# Mutations of a minibinder against a Hyalangium DUF5666 domain-containing protein

Target sequence: MGTLGLVSMPALAQEPPAEVRSLREVSGPITAVNLRGGTVTVELEQANERVELRVDGDTTIFLPGRTGHLADLKAGQRVRAAYEPRERIWVAQWIELLEP

Starting binder sequence: QPLPFTEEVAERILEEMAKEFGEEAVRKAFRRAGRALDERIRELGEDPPTGETRIEYVFAYFAALYPRLRPAFERALEKVAAAQ

A model of the two together, with the target as the first chain:
Amino acid sequence: MGTLGLVSMPALAQEPPAEVRSLREVSGPITAVNLRGGTVTVELEQANERVELRVDGDTTIFLPGRTGHLADLKAGQRVRAAYEPRERIWVAQWIELLEP
Amino acid sequence: QPLPFTEEVAERILEEMAKEFGEEAVRKAFRRAGRALDERIRELGEDPPTGETRIEYVFAYFAALYPRLRPAFERALEKVAAAQ
Repeated sequence: MGTLGLVSMPALAQEPPAEVRSLREVSGPITAVNLRGGTVTVELEQANERVELRVDGDTTIFLPGRTGHLADLKAGQRVRAAYEPRERIWVAQWIELLEP
Repeated sequence: QPLPFTEEVAERILEEMAKEFGEEAVRKAFRRAGRALDERIRELGEDPPTGETRIEYVFAYFAALYPRLRPAFERALEKVAAAQ
């Protein structure tokens, strides 16, 4: 019997800031907003890649000093966003508008 | 002594943060943090925490999931702790 009970409640308590490991962050300019489809496309600051993020009712959109909705975002604005990298759908956890 | 995360303390923290971001946004973020914690507990196969321990873990996930709320959370925590 090994001492492998390390994935217990103490592990949850010990790693709160670092434990959201499934989320990835991107930042860059918005290239498209699709209000009908509920998506926003962000250009990665890495070379020439774009990520299309789904925005749903659980997505939090941070504006300066308040929260907002997808309709408050426009192509050309710079954002930072967190999402879960899944095989088919990349759903934004939050999107933060960087400097208007 | 560390600040206990009772339901009363949690409510005071959220009320302080609501002054900046609105109650709806803060409550939504807190519920989302609770769901993230529940998902993680299921992944680990552990018994869920209860009471003050659960509340503490939910706030830890809250701060981790929402970096832009964290400064307001830290200020609220300090204010509530000072009033203890």

The target is a DUF5666 domain-containing protein from Hyalangium, possibly one domain of it, and the binder is a helical miniprotein of 84 residues. The site combines a partly helical stretch of the target, from Ser8 to Val20, with a surface of strands and loops that includes Asp58, Phe62, Thr67, Gln93, Trp94 and Glu96. All structures and binding outcomes here are computed, and none comes from an experiment.

Each mutant is made from the best design so far, the baseline, and compared with it. Its mutations are carried forward only where stated.

## The binder's helices and loops

The first mutant combines Lys28 to Glu, Glu46 to Gln and Leu65 to Trp, and is predicted to bind worse. It reverses a charge in helix 2, removes one in a loop and adds bulk to helix 3. Neither it nor the starting design can be placed reliably on the target, so contacts offer no explanation.

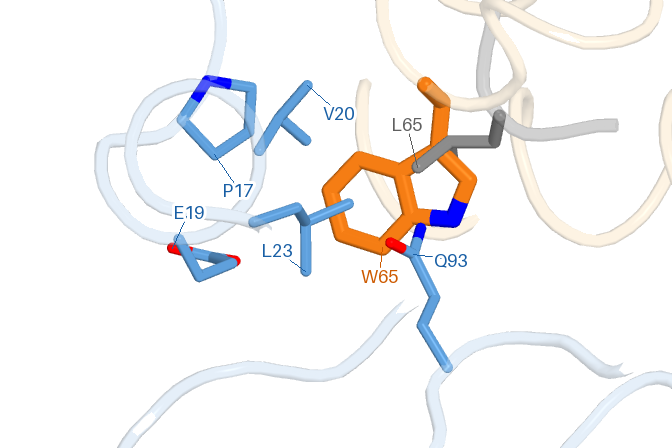
Binder Leu65 to Trp, with the old side chain gray, the new one orange, and target Pro17, Glu19, Val20, Leu23 and Gln93 blue. Dashes in these pictures mark polar contacts in a single prediction; the description keeps to bonds found in a majority of the models.

With Arg32 to Glu and Leu65 to Arg, predicted affinity falls. A charge is reversed in helix 2 and introduced in helix 3, and the binding mode remains uncertain.

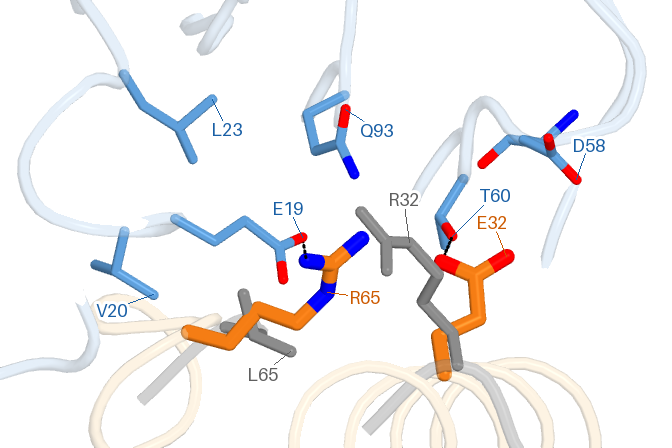
Binder Leu65 to Arg and Arg32 to Glu, with target Glu19, Val20, Asp58 and Gln93.

Phe21 to Leu, Arg35 to Lys and Leu69 to Ile together weaken predicted binding. These mutations in helices 1, 2 and 4 preserve hydrophobicity or charge, although one removes an aromatic ring. No dependable contacts are available to interpret.

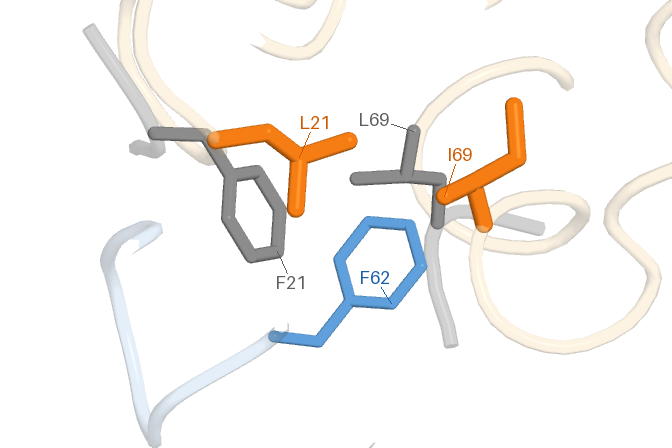
Binder Phe21 to Leu and Leu69 to Ile, with target Phe62.

The mutant carrying Tyr57 to Ile and Pro67 to Ala is predicted to bind worse. Helix 3 loses an aromatic side chain and helix 4 a backbone restraint, but the complex is too uncertain to implicate either.

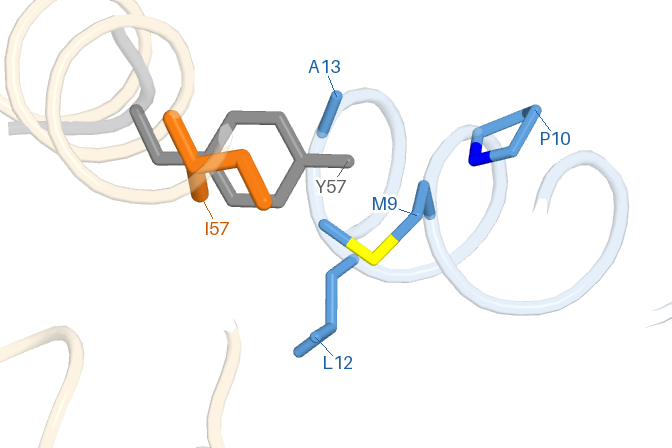
Binder Tyr57 to Ile, with target Met9, Pro10, Leu12 and Ala13.

Leu44 to Ala in helix 2 and Ala81 to Arg in helix 4 lower predicted affinity. The binder still has no well-defined position, leaving the cause open.

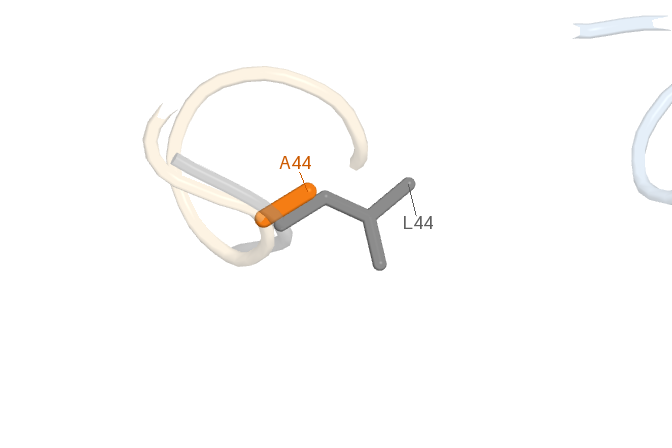
Binder Leu44 to Ala, with the old binder laid onto the new pose and no target residue near enough to draw.

With Phe5 to Leu and Phe62 to Met in the binder, predicted affinity rises, and this mutant becomes the baseline. Neither new side chain, in the opening loop and helix 3 respectively, touches the target consistently. The benefit may come through the binder's own packing.

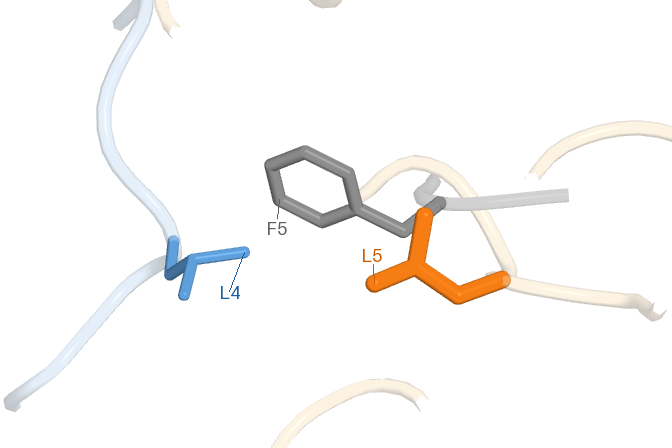
Binder Phe5 to Leu, with target Leu4.

## Around target Glu19

Glu43 to Tyr and Glu56 to Leu give weaker predicted binding. In the baseline, Glu43 of helix 2 only grazes target Ala18 and Arg21, and Glu56 of helix 3 has no lasting contact. The mutant can no longer be placed reliably, which such marginal contacts do not explain.

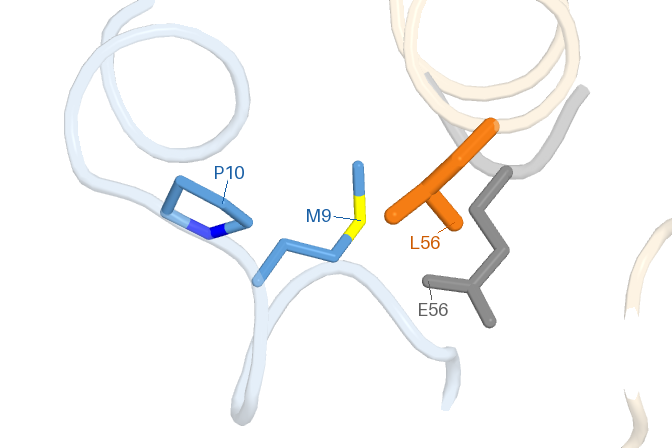
Binder Glu56 to Leu, with target Met9 and Pro10.

A mutant with Glu39 to Arg, Thr50 to Pro and Ala63 to Ile is predicted to bind far better, and all three mutations are carried forward. In helix 2, Glu39 holds a negative charge close to target Glu19, whereas Arg39 forms a salt bridge with it. Turning repulsion into attraction is a plausible explanation, though no mutant isolates it. Positions 50, in a loop, and 63, in helix 3, have no stable target contact before or after.

Elsewhere, binder Glu20 and Phe21 gain contact with target Gly65 and Arg66, respectively. The hydrogen bond from binder Lys28 moves from the backbone of target Gly57 to that of Asp58.

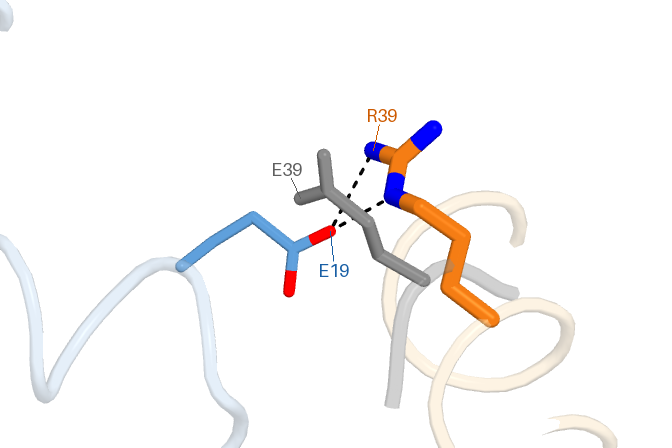
Binder Glu39 to Arg, with target Glu19.

## The surface around target Phe62 and Trp94

Phe21 to Tyr and Tyr61 to Phe reduce predicted affinity. In helix 1, Phe21 lies against target Phe62, Arg66 and Thr67. Tyr21 still hydrogen-bonds to Thr67 through its backbone but rests only against Phe62. In helix 3, Phe61 keeps the contact with target Pro17 but lacks the hydroxyl that bonds to the backbone of target Leu12. Either loss may outweigh the contacts gained nearby.

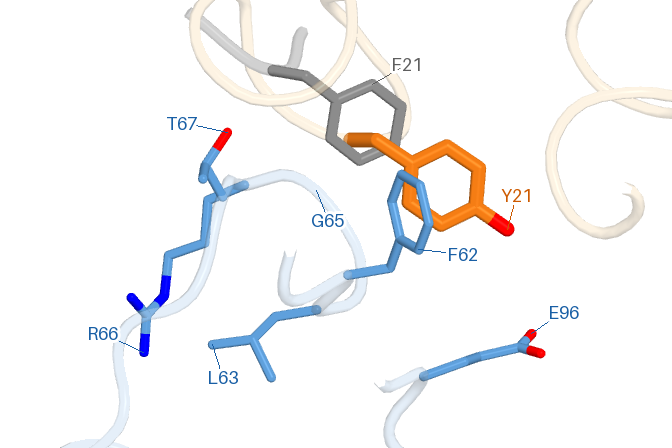
Binder Phe21 to Tyr, with target Phe62, Gly65, Arg66 and Thr67.

With Phe21 to Arg and Ile41 to Glu, predicted binding is far weaker. Arg21 trades the ring's contacts for a salt bridge to target Glu96, and the binder shifts. Glu41 in helix 2 still meets target Leu12, but now sets a charge against a hydrophobic side chain. The new bridge apparently cannot make up for these changes.

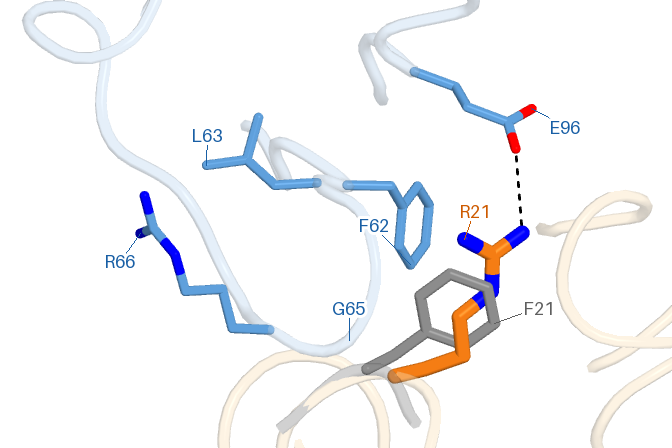
Binder Phe21 to Arg, with the old binder laid onto the new pose beside target Phe62, Arg66 and Glu96.

Tyr66 to Phe and Pro67 to Tyr make predicted affinity fall steeply. In the baseline, loop residue Tyr66 nestles against target Phe62, Gln93 and Trp94, and Pro67 begins helix 4 against Trp94. The mutant has no reliable placement. This turn may need the hydroxyl, the proline's rigidity or both.

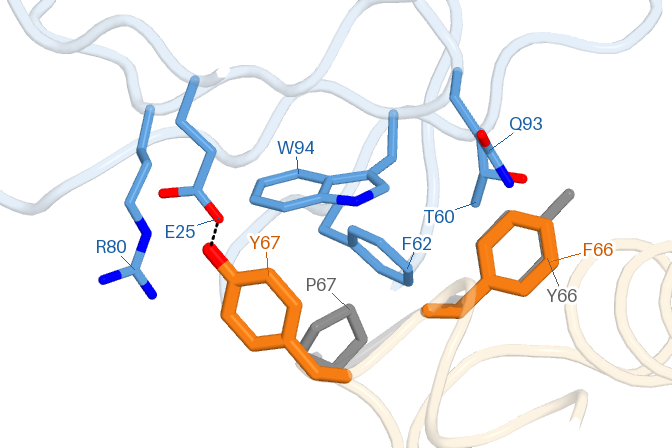
Binder Tyr66 to Phe and Pro67 to Tyr, with target Thr60, Phe62, Gln93 and Trp94.

## The target's helical stretch

The combination of Gly34 to Glu and Tyr57 to Phe is predicted to bind better and becomes the baseline. In helix 3, Phe57 retains the contacts with target Leu12 and Ala13 and adds Met9, a nonpolar patch that may prefer a ring without a hydroxyl. Position 34 has no persistent target contact, but replacing glycine could stabilize helix 2. The two contributions cannot be separated.

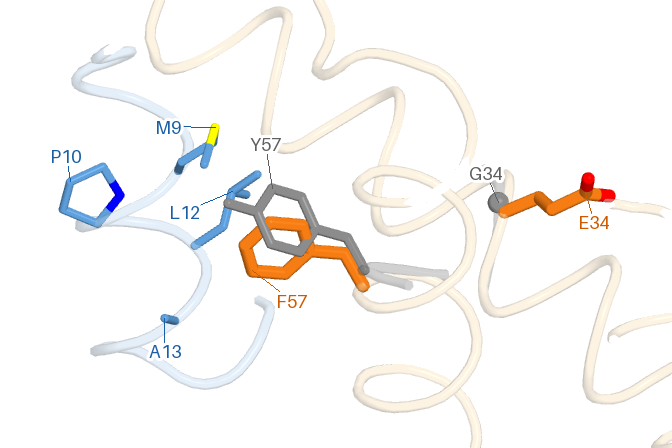
Binder Tyr57 to Phe and Gly34 to Glu, with target Met9, Pro10, Leu12 and Ala13.

Phe57 to Leu, Ala64 to Ile and Leu65 to Ile, all in helix 3, give much weaker predicted binding. Leu57 keeps target Leu12 and reaches Pro10 but loses Met9 and Ala13. Ile64 adds target Pro17, while Ile65 loses contact with target Glu19 and a backbone hydrogen bond to Gln93. Adjacent β-branched residues may distort the helix end, and the missing ring may also matter.

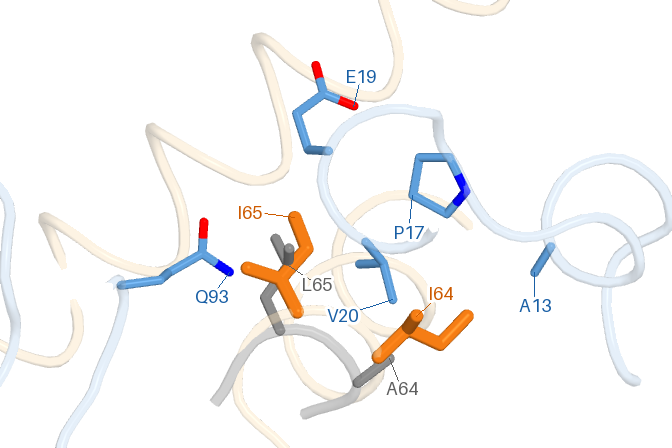
Binder Leu65 to Ile and Ala64 to Ile, with target Pro17, Glu19, Val20 and Gln93.

With Arg40 to Val and Tyr61 to Trp, predicted affinity falls sharply. Arg40 in helix 2 lies along target Leu12 and forms a salt bridge with Glu15, and the short valine does neither. The larger Trp61 extends from target Pro17 to Pro16 and Val20, and the binder shifts. The lost bridge, the added bulk or both could be responsible.

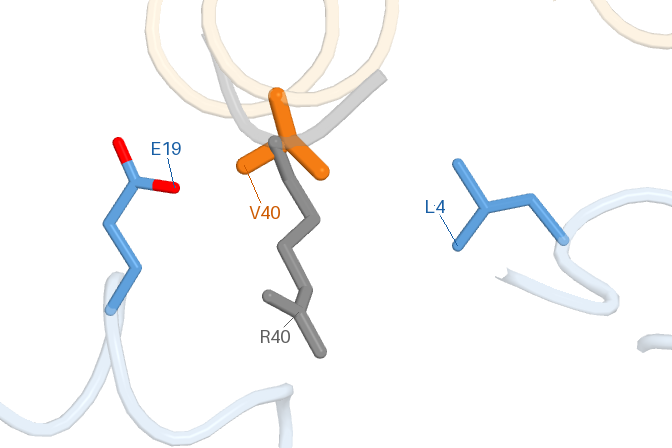
Binder Arg40 to Val, with the old binder laid onto the new pose and target Leu4 and Glu19 drawn.

## Across the helical and strand surfaces

The mutant with Pro67 to Tyr and Arg68 to His is predicted to bind far worse. In helix 4, Arg68 contacts target Phe62 and pairs with the charge of Glu96, whereas the shorter, mostly neutral histidine only brushes Gln93 and Trp94. The binder adopts a different pose, with position 67 moving from target Trp94 to Val20 and Leu23. Both mutants containing Tyr67 fare poorly, but each carries another mutation.

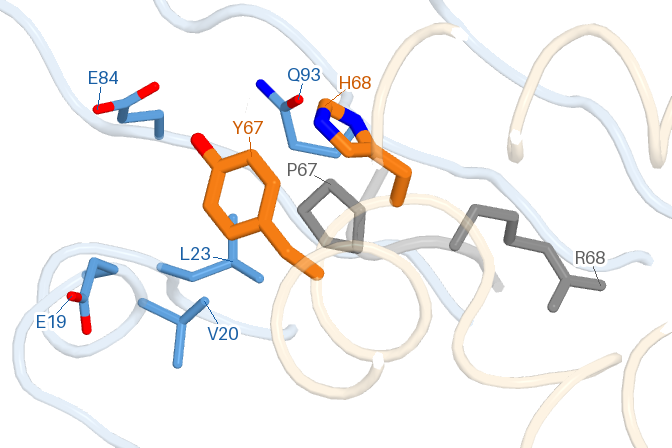
Binder Pro67 to Tyr and Arg68 to His, with the old binder laid onto the new pose near target Val20, Leu23 and Gln93.

Arg32 to Lys and Ala64 to Leu leave predicted binding about the same, and the baseline is retained. Position 32 stays positive and peripheral, keeping a faint contact with target Asp58 and losing one with Gln93. Leu64 meets target Val20 as alanine does, so its extra size seems to add little.

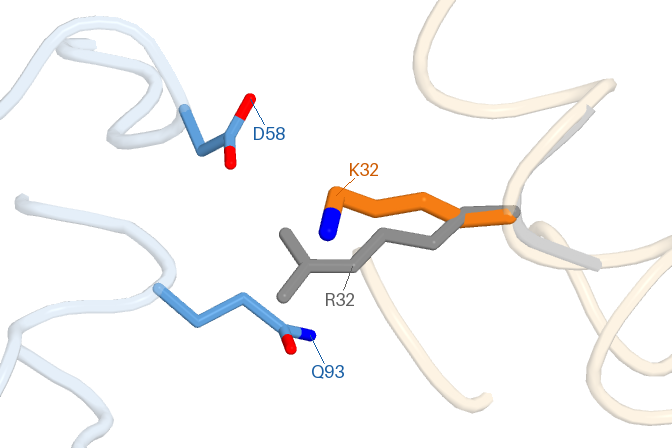
Binder Arg32 to Lys, with target Asp58 and Gln93.

Phe21 to Trp, Arg32 to Leu and Arg39 to Tyr greatly lower predicted affinity. Trp21 keeps target Phe62 and Arg66 and reaches Gly65, but loses its packing and hydrogen bond with Thr67. Tyr39 cannot form the salt bridge to target Glu19, Leu32 has no stable contact, and the binder shifts. The losses at positions 21 and 39 are the likelier causes.

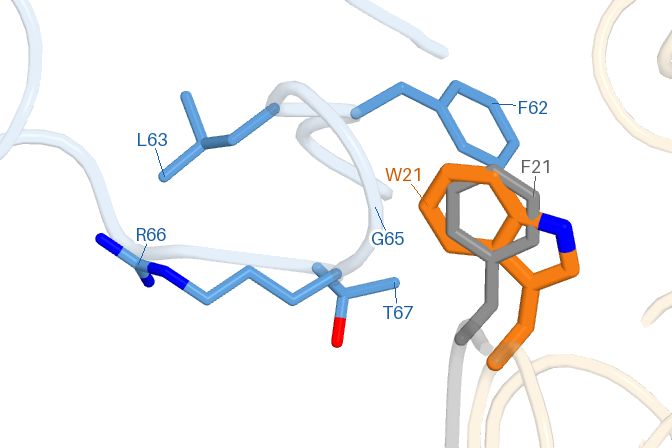
Binder Phe21 to Trp, with target Phe62, Gly65, Arg66 and Thr67.

With Glu46 to Pro and Leu65 to Ala, predicted binding is weaker. Pro46 gives up the loop's contact with target Ser8. Ala65 keeps the backbone hydrogen bonds to target Gln93 and Trp94 but no longer reaches Glu19 or Val20. Helix 2 also loses some packing against target Ala11 and Leu12, and new contacts elsewhere apparently do not compensate.

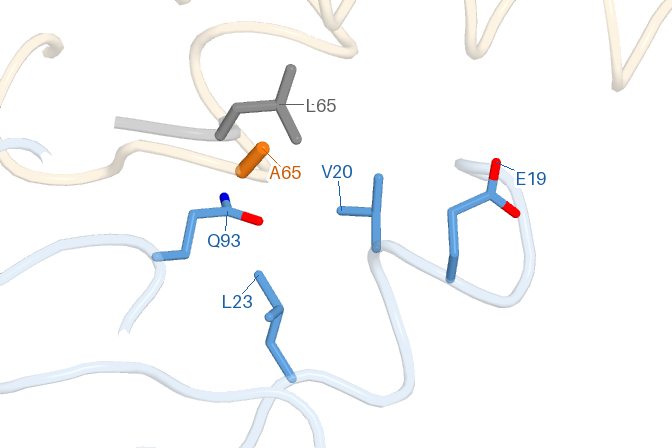
Binder Leu65 to Ala, with target Glu19, Val20, Leu23 and Gln93.

## The whole interface

The best design carries Phe5 to Leu, Gly34 to Glu, Glu39 to Arg, Thr50 to Pro, Tyr57 to Phe, Phe62 to Met and Ala63 to Ile. It is predicted to bind far better than the starting design, and its interface is modelled with confidence.

Final binder sequence: QPLPLTEEVAERILEEMAKEFGEEAVRKAFRRAERALDRRIRELGEDPPPGETRIEFVFAYMIALYPRLRPAFERALEKVAAAQ

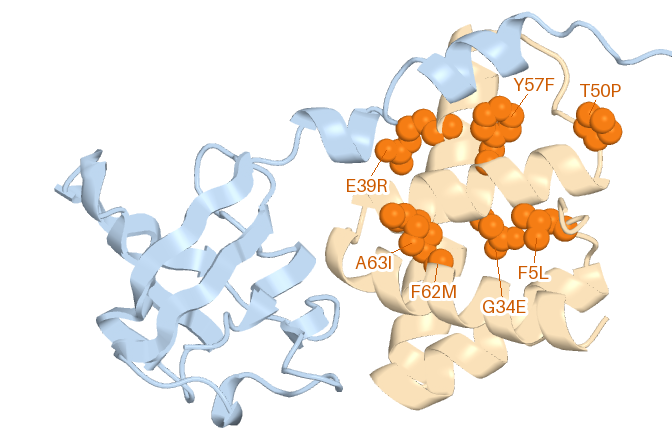
The final complex, with the target pale blue, the binder pale orange and side chains that differ from the start as orange spheres.

Along the target's helical stretch, the predictions favor nonpolar packing flanked by positive charge. Binder Leu37, Leu44, Pro49 and Phe57 gather around target Leu12, while binder Tyr61 covers target Pro17 and binder Leu65 covers target Val20. Arginines at binder positions 39 and 40 complement target Glu19 and Glu15.

On the strand surface, they favor phenylalanine at binder position 21, against target Phe62, Arg66 and Thr67, with binder Lys28 hydrogen-bonding to target Asp58 and Thr60. They also favor keeping the binder's Leu65, Tyr66, Pro67 and Arg68, which together supply backbone hydrogen bonds, packing against target Phe62 and Trp94, and a salt bridge to target Glu96.

The predictions argue against an acid facing target Glu19, a carboxylate at binder position 41, loss of the salt-bridging arginines, and replacement of binder Phe21, Leu65 or Pro67. Because every mutant combines mutations, these preferences for individual positions remain inferences.